# Reshaping a minibinder's interface with FlbT

The starting design is a 71-residue minibinder that lays its strands across helices of FlbT, a flagellar biosynthesis repressor from Microvirga. Every structure and binding verdict here comes from computation, not experiment.

Target sequence: MTAKMRFSLKAGERIFINGAVLTVSQKVTLSLLNDARFLLESHVLQLADATTPMRQLYFVVQALLINPREEEQGMIAFHKIYDALLVVISDETTKAQLKNVGDLVARKRTFEALKVIRKLFENVESQPASTSVVMPEKAA

Starting binder: MIDLEGYRFRRIRRVDDGIEEIIELEGNGVKLRLEKYRDGSSVLIVRTREAVWVRRFDSRDRVLSIRRYRN

Binder Y7, F9, L25 and V30 gather around the target helix bearing F59 and A63. Later strands cover target Q56, K80 and A84, while the binder's N-terminal loop reaches toward target F16 and V21. Each mutant is compared with the parent sequence, meaning the best design so far, and replacements always refer to binder positions.

## 1. F9N + R68E

F9N + R68E is expected to hurt badly. Binder F9 lies against target A63, E70, Q73 and G74, a surface that a small, polar asparagine would probably cover poorly. Binder R68 has no stable contact, but the mutant cannot be placed reliably, so blaming the lost ring is an inference.

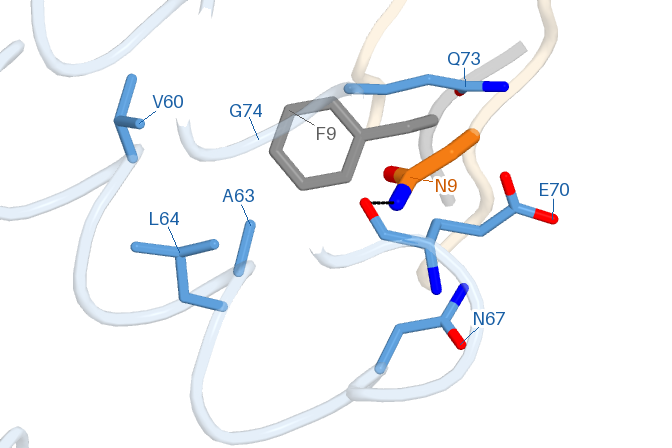
F9N, with the old side chain in gray, the new one in orange, and target residues including A63, E70 and Q73 in blue. Each close-up shows one of several predicted models, with close polar atoms joined by dashes; the text goes by what most predictions agree on, which may be fewer bonds.

## 2. Y7M + I23F

With Y7M + I23F, the design is far less likely to bind, by the model. Methionine keeps target F59 and I66 but loses A63 and the hydrogen bonds to Q62 and N67. Binder F23 retains target Q73 without I76, and binder R11 loses its salt bridge to target E72. New contacts elsewhere apparently do not compensate.

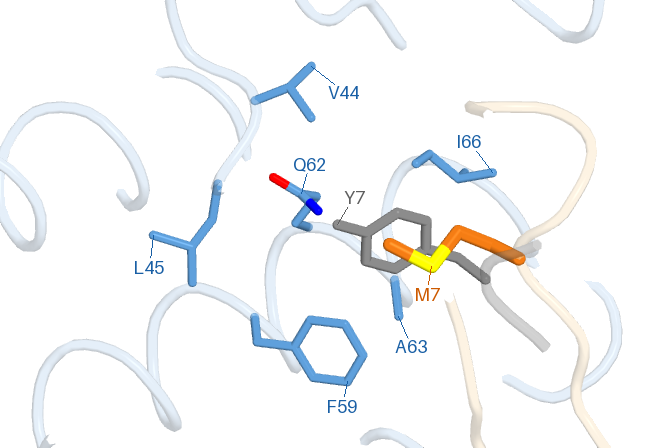
Y7M beside target F59, Q62, A63 and I66.

## 3. N28Y + I66G

The predicted effect of N28Y + I66G is strongly negative. Binder N28 hydrogen-bonds to the backbone of target L45, and binder I66 touches target A84. The mutant's position is uncertain, but tyrosine may be too long for that bond, and glycine may loosen the last strand.

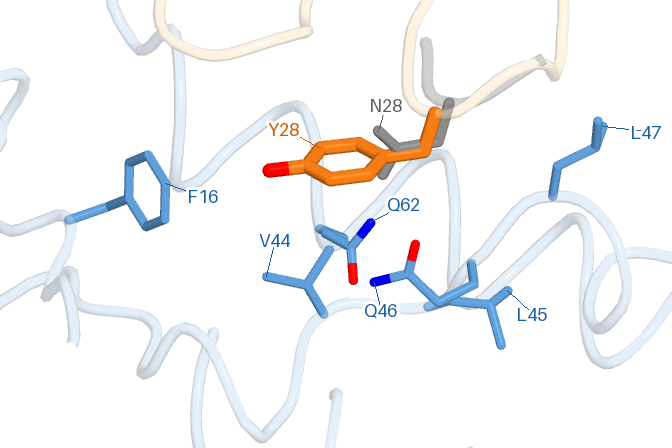
N28Y near target V44, L45 and L47.

## 4. W53V + L64K

W53V + L64K makes binding much less likely, by the model. Binder W53 rests against target P53 and Q56, whereas binder L64 only grazes the target's tail. No dependable arrangement emerges, though valine plausibly lacks the reach of tryptophan's broad ring.

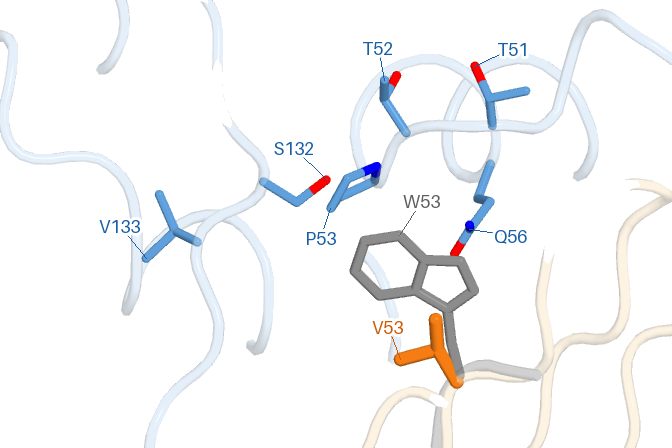
W53V overlaid on the parent's pose, near target P53 and Q56.

## 5. G27L + W53L

G27L + W53L has a large negative predicted effect. Leucine may crowd the spot where binder G27 skims target F59. At binder position 53, a smaller aliphatic group may again be a poor substitute for the ring against target P53. Without a trustworthy structure, both explanations are tentative.

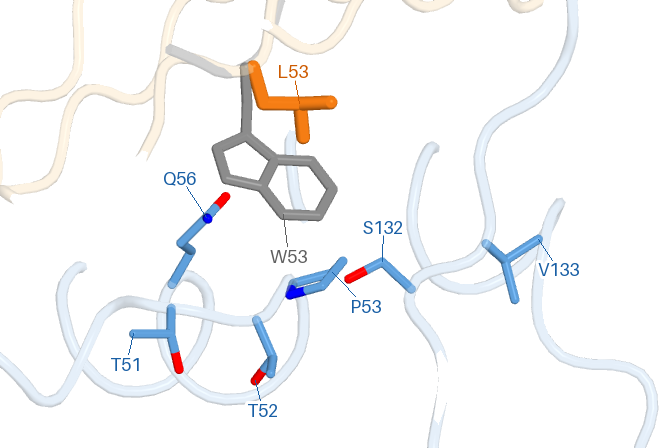
W53L superimposed on the parent's pose, beside target T51, P53 and Q56.

## 6. M1H + V30I

M1H + V30I is expected to help greatly. Binder M1 touches target R14, while the polar histidine instead meets target E41 and hydrogen-bonds to it. Binder I30 keeps valine's partners, target A50 and F59, and its extra carbon may fill that nonpolar space better. Either replacement could drive the gain, and both enter the parent sequence.

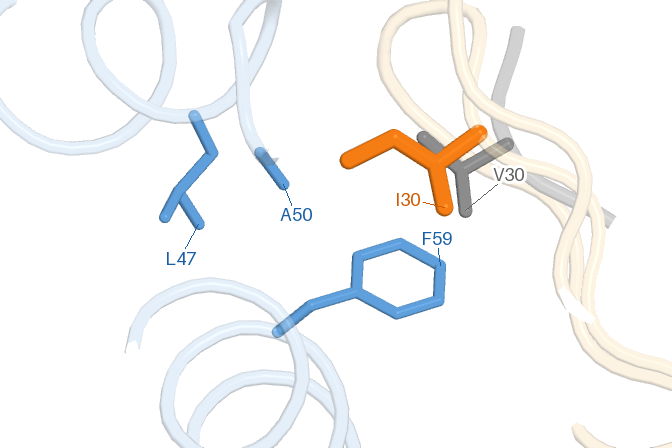
V30I among target L47, A50 and F59.

## 7. F9S + S42E

By the model, the F9S + S42E mutant is far less likely to bind. Serine hydrogen-bonds to target E70 but gives up A63, Q73 and G74. Binder E42 turns a hydrogen bond with target K80 into a salt bridge, while binder F57 loses target A84. The new polar links seem a poor trade for the lost packing.

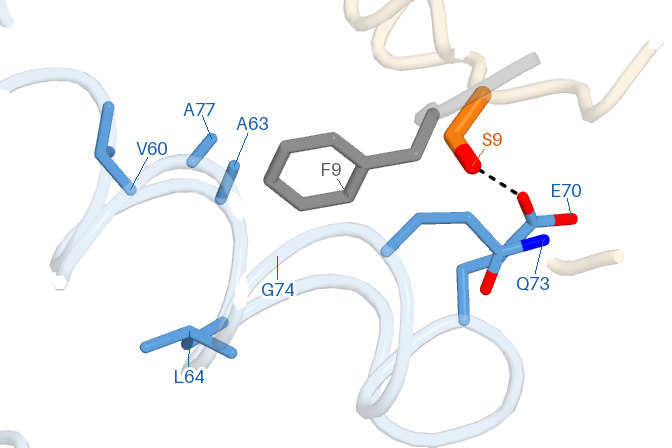
F9S with target A63, E70, Q73 and G74.

## 8. F9S + R68E

For F9S + R68E, the predicted effect is sharply negative. Serine again removes the ring from target A63 and G74, and glutamate reverses the charge of binder R68, which touches target V134 in this parent. The complex is too uncertain to interpret, but the missing ring is a recurring suspect.

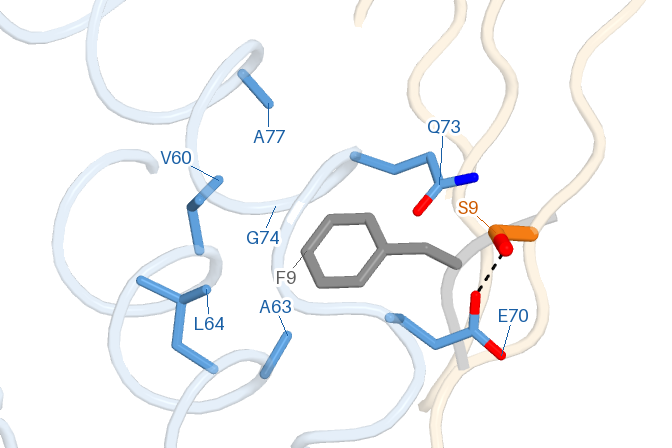
F9S near target V60, A63, G74 and A77.

## 9. L4F + T48A

L4F + T48A is expected to hurt considerably. Binder F4 keeps leucine's contacts with target F16 and V21 and adds R14, I15, L39, E41 and V44. Binder A48 still touches target A50, although binder Y7 loses target V44. These contacts do not explain so large a drop.

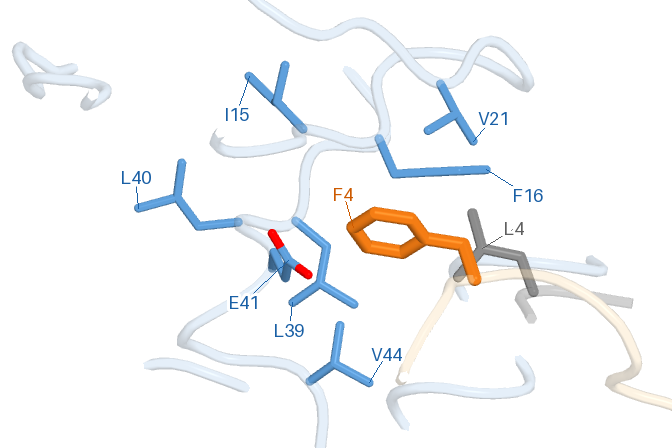
L4F amid target F16, V21, L39 and V44.

## 10. F9H + Y69K

F9H + Y69K leaves the design much less likely to bind, by the model. Binder Y69 has no lasting target partner, and the mutant has no reliable placement. Histidine keeps a ring at binder position 9, but it may be too small and polar for the surface around target A63.

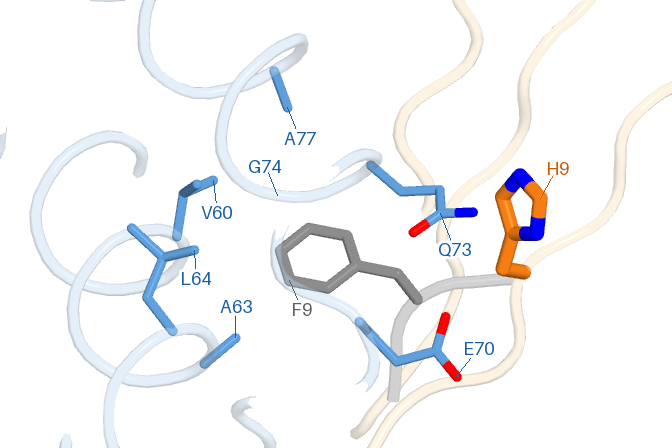
F9H beside target A63, E70 and Q73.

## 11. F9Y + R67D

The predicted effect of F9Y + R67D is heavily negative. Tyrosine adds a hydroxyl that may not fit near target A63 and G74. Aspartate puts a negative charge where binder R67 meets target E137, inviting repulsion. With the mutant's docking unresolved, neither idea can be checked.

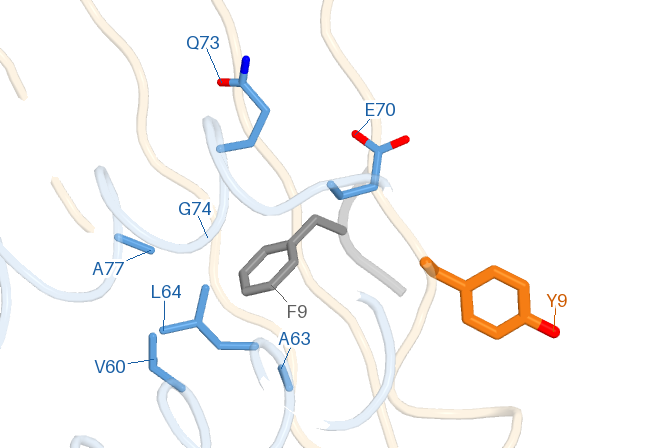
F9Y next to target A63, Q73 and G74.

## 12. D61F + R67Y

D61F + R67Y is expected to hurt severely. Phenylalanine cannot reproduce the salt bridge from binder D61 to target K80, and tyrosine removes a positive charge beside target E137. Lost charge pairing is a plausible cause, although the model settles on no convincing complex.

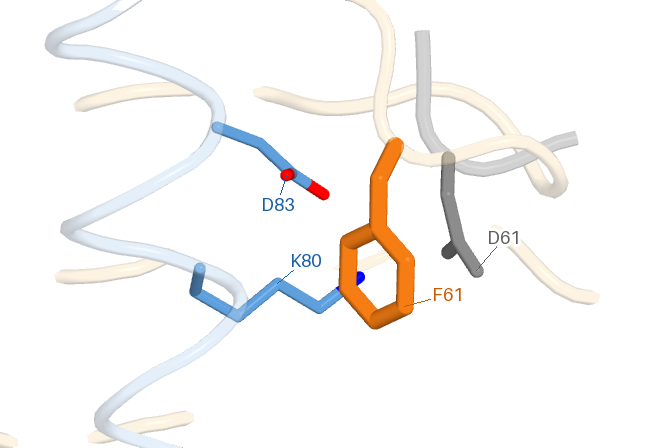
D61F laid onto the parent's pose, with target K80 and D83.

## 13. F9H + L25F

Binding is far less likely with F9H + L25F, by the model. The binder shifts, and its H9 holds no steady contact. Binder L25 sits against target F59, V60 and A63, but the phenylalanine replacing it meets Q73 and G74 instead. The salt bridge to target E72 also goes. The bulkier side chain may not fit leucine's site.

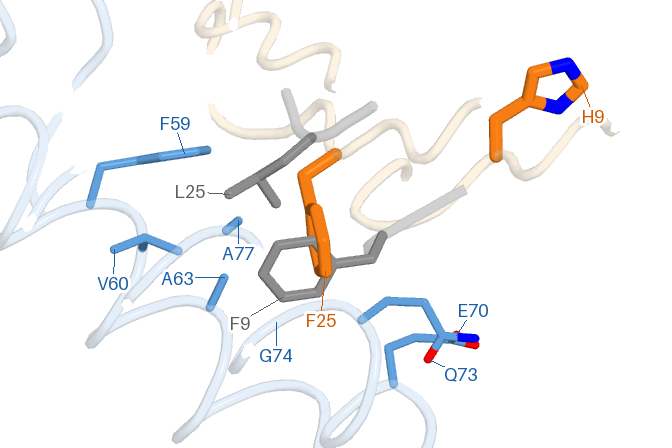
L25F and F9H with target F59, A63, Q73 and G74.

## 14. L4I + Y7N

The predicted effect of L4I + Y7N is roughly neutral. Isoleucine preserves the contacts with target F16 and V21. Asparagine loses target V44 and F59 but keeps I66 and the backbone hydrogen bond to N67, while touching A63 and hydrogen-bonding to Q62. Those polar links may offset the missing ring. The parent sequence stays unchanged.

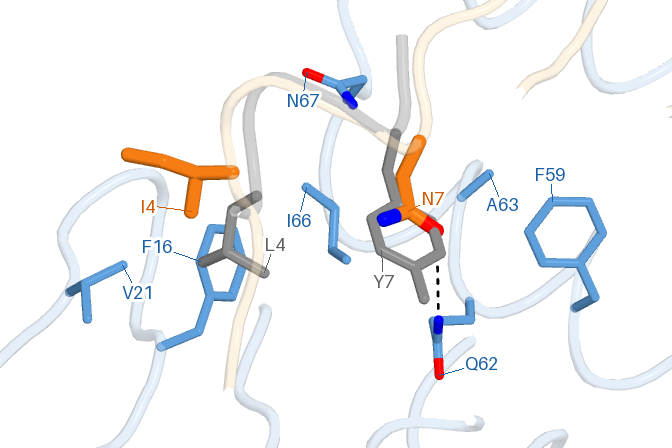
Y7N and L4I with target F16, V21, Q62 and N67.

## 15. L32I + F57D

L32I + F57D is expected to hurt substantially. Binder L32 only brushes target F59, V60, A77 and I81, while binder F57 leans on target K80 and A84. Aspartate might pair with the lysine, but would sacrifice nonpolar cover. This is conjecture, since the mutant's binding geometry is unclear.

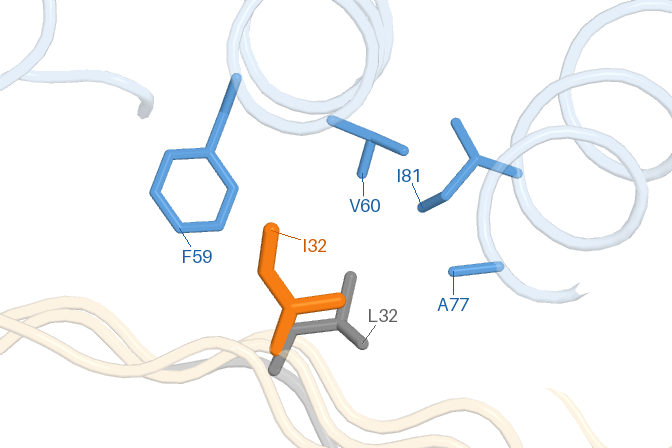
L32I overlaid on the parent's pose, among target F59, V60, A77 and I81.

## 16. H1M + R8L

H1M + R8L has a strongly negative predicted effect. Restoring methionine removes the hydrogen bond to target E41 and leaves the binder's first residue without a stable partner. Leucine still touches target E70 but cannot form arginine's salt bridge with it. Losing either link to these acidic residues could matter.

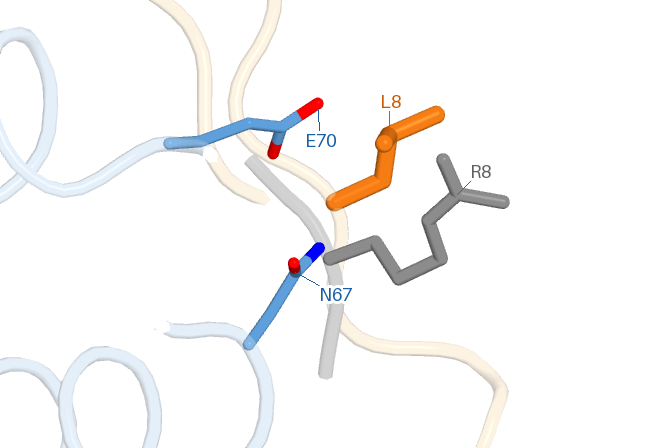
R8L beside target N67 and E70.

## 17. R11K + L25F

The R11K + L25F mutant is much less likely to bind, by the model. Lysine keeps target Q73 but loses the salt bridge to E72, perhaps through its shorter reach. Binder F25 retains target F59 without V60 or A63, and binder I30 loses target A50. Again, a ring seems to fit leucine's site poorly.

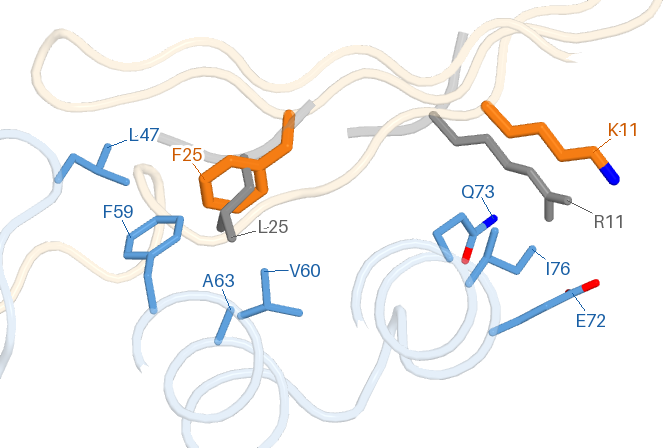
L25F and R11K with target F59, V60, E72 and Q73.

## 18. L4F + R55Y

L4F + R55Y is expected to help. Binder F4 again extends beyond target F16 and V21 to R14, I15, L39, E41 and V44. Binder Y55 keeps arginine's hydrogen bond to target Q56 and its contact with A84, and adds P53 and I81, nonpolar neighbors that suit a ring. Both replacements join the parent sequence.

Mutant 9 shares L4F yet fares far worse, so the accompanying replacement matters: T48A may be harmful, R55Y helpful, or both. The value of L4F alone is unknown.

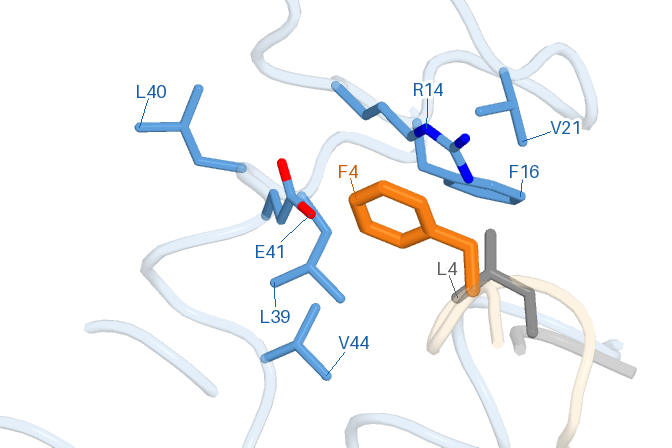
L4F surrounded by target R14, F16, V21, L39 and E41.

## The final design

The best design carries M1H + L4F + V30I + R55Y. It has a confidently predicted interface and is far more likely to bind than the start, by the model.

Final binder: HIDFEGYRFRRIRRVDDGIEEIIELEGNGIKLRLEKYRDGSSVLIVRTREAVWVYRFDSRDRVLSIRRYRN

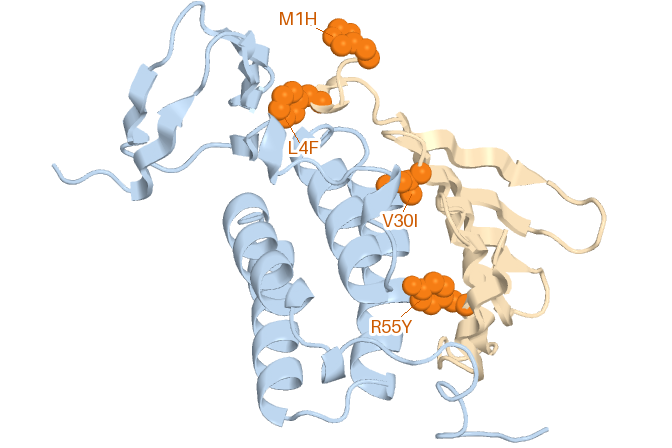
The final complex, with the target in pale blue, the binder in pale orange, and side chains that differ from the start as orange spheres.

## What FlbT wants from a binder

Because replacements come in pairs, the preferences of single positions are inferred. Around target A63, the predictions favor phenylalanine at binder position 9 and leucine at 25. Every mutant with asparagine, serine, histidine or tyrosine at 9, or phenylalanine at 25, fares far worse. Nearby, binder I30 offers a suitable branched side chain to target A50 and F59.

Across target P53, Q56 and A84, the predictions favor the aromatic set of binder W53, Y55 and F57, and disfavor mutants with valine or leucine at 53 or aspartate at 57. Target F16 and V21 accept a hydrophobic residue at binder position 4, though broader contact there is no guarantee of improvement. Binder position 7 appears to tolerate tyrosine or asparagine, both able to hydrogen-bond to target Q62.

Among polar contacts, the predictions favor keeping arginine at binder positions 8 and 11 near target E70 and E72, binder D61 opposite target K80, and binder N28 by the backbone of target L45. Binder H1 also belongs to the better designs, although in the final complex it touches target R14 rather than E41. The main things to avoid, by the model, are stripping out the rings that cover the target's helices, adding bulk at binder position 25, and breaking established salt bridges.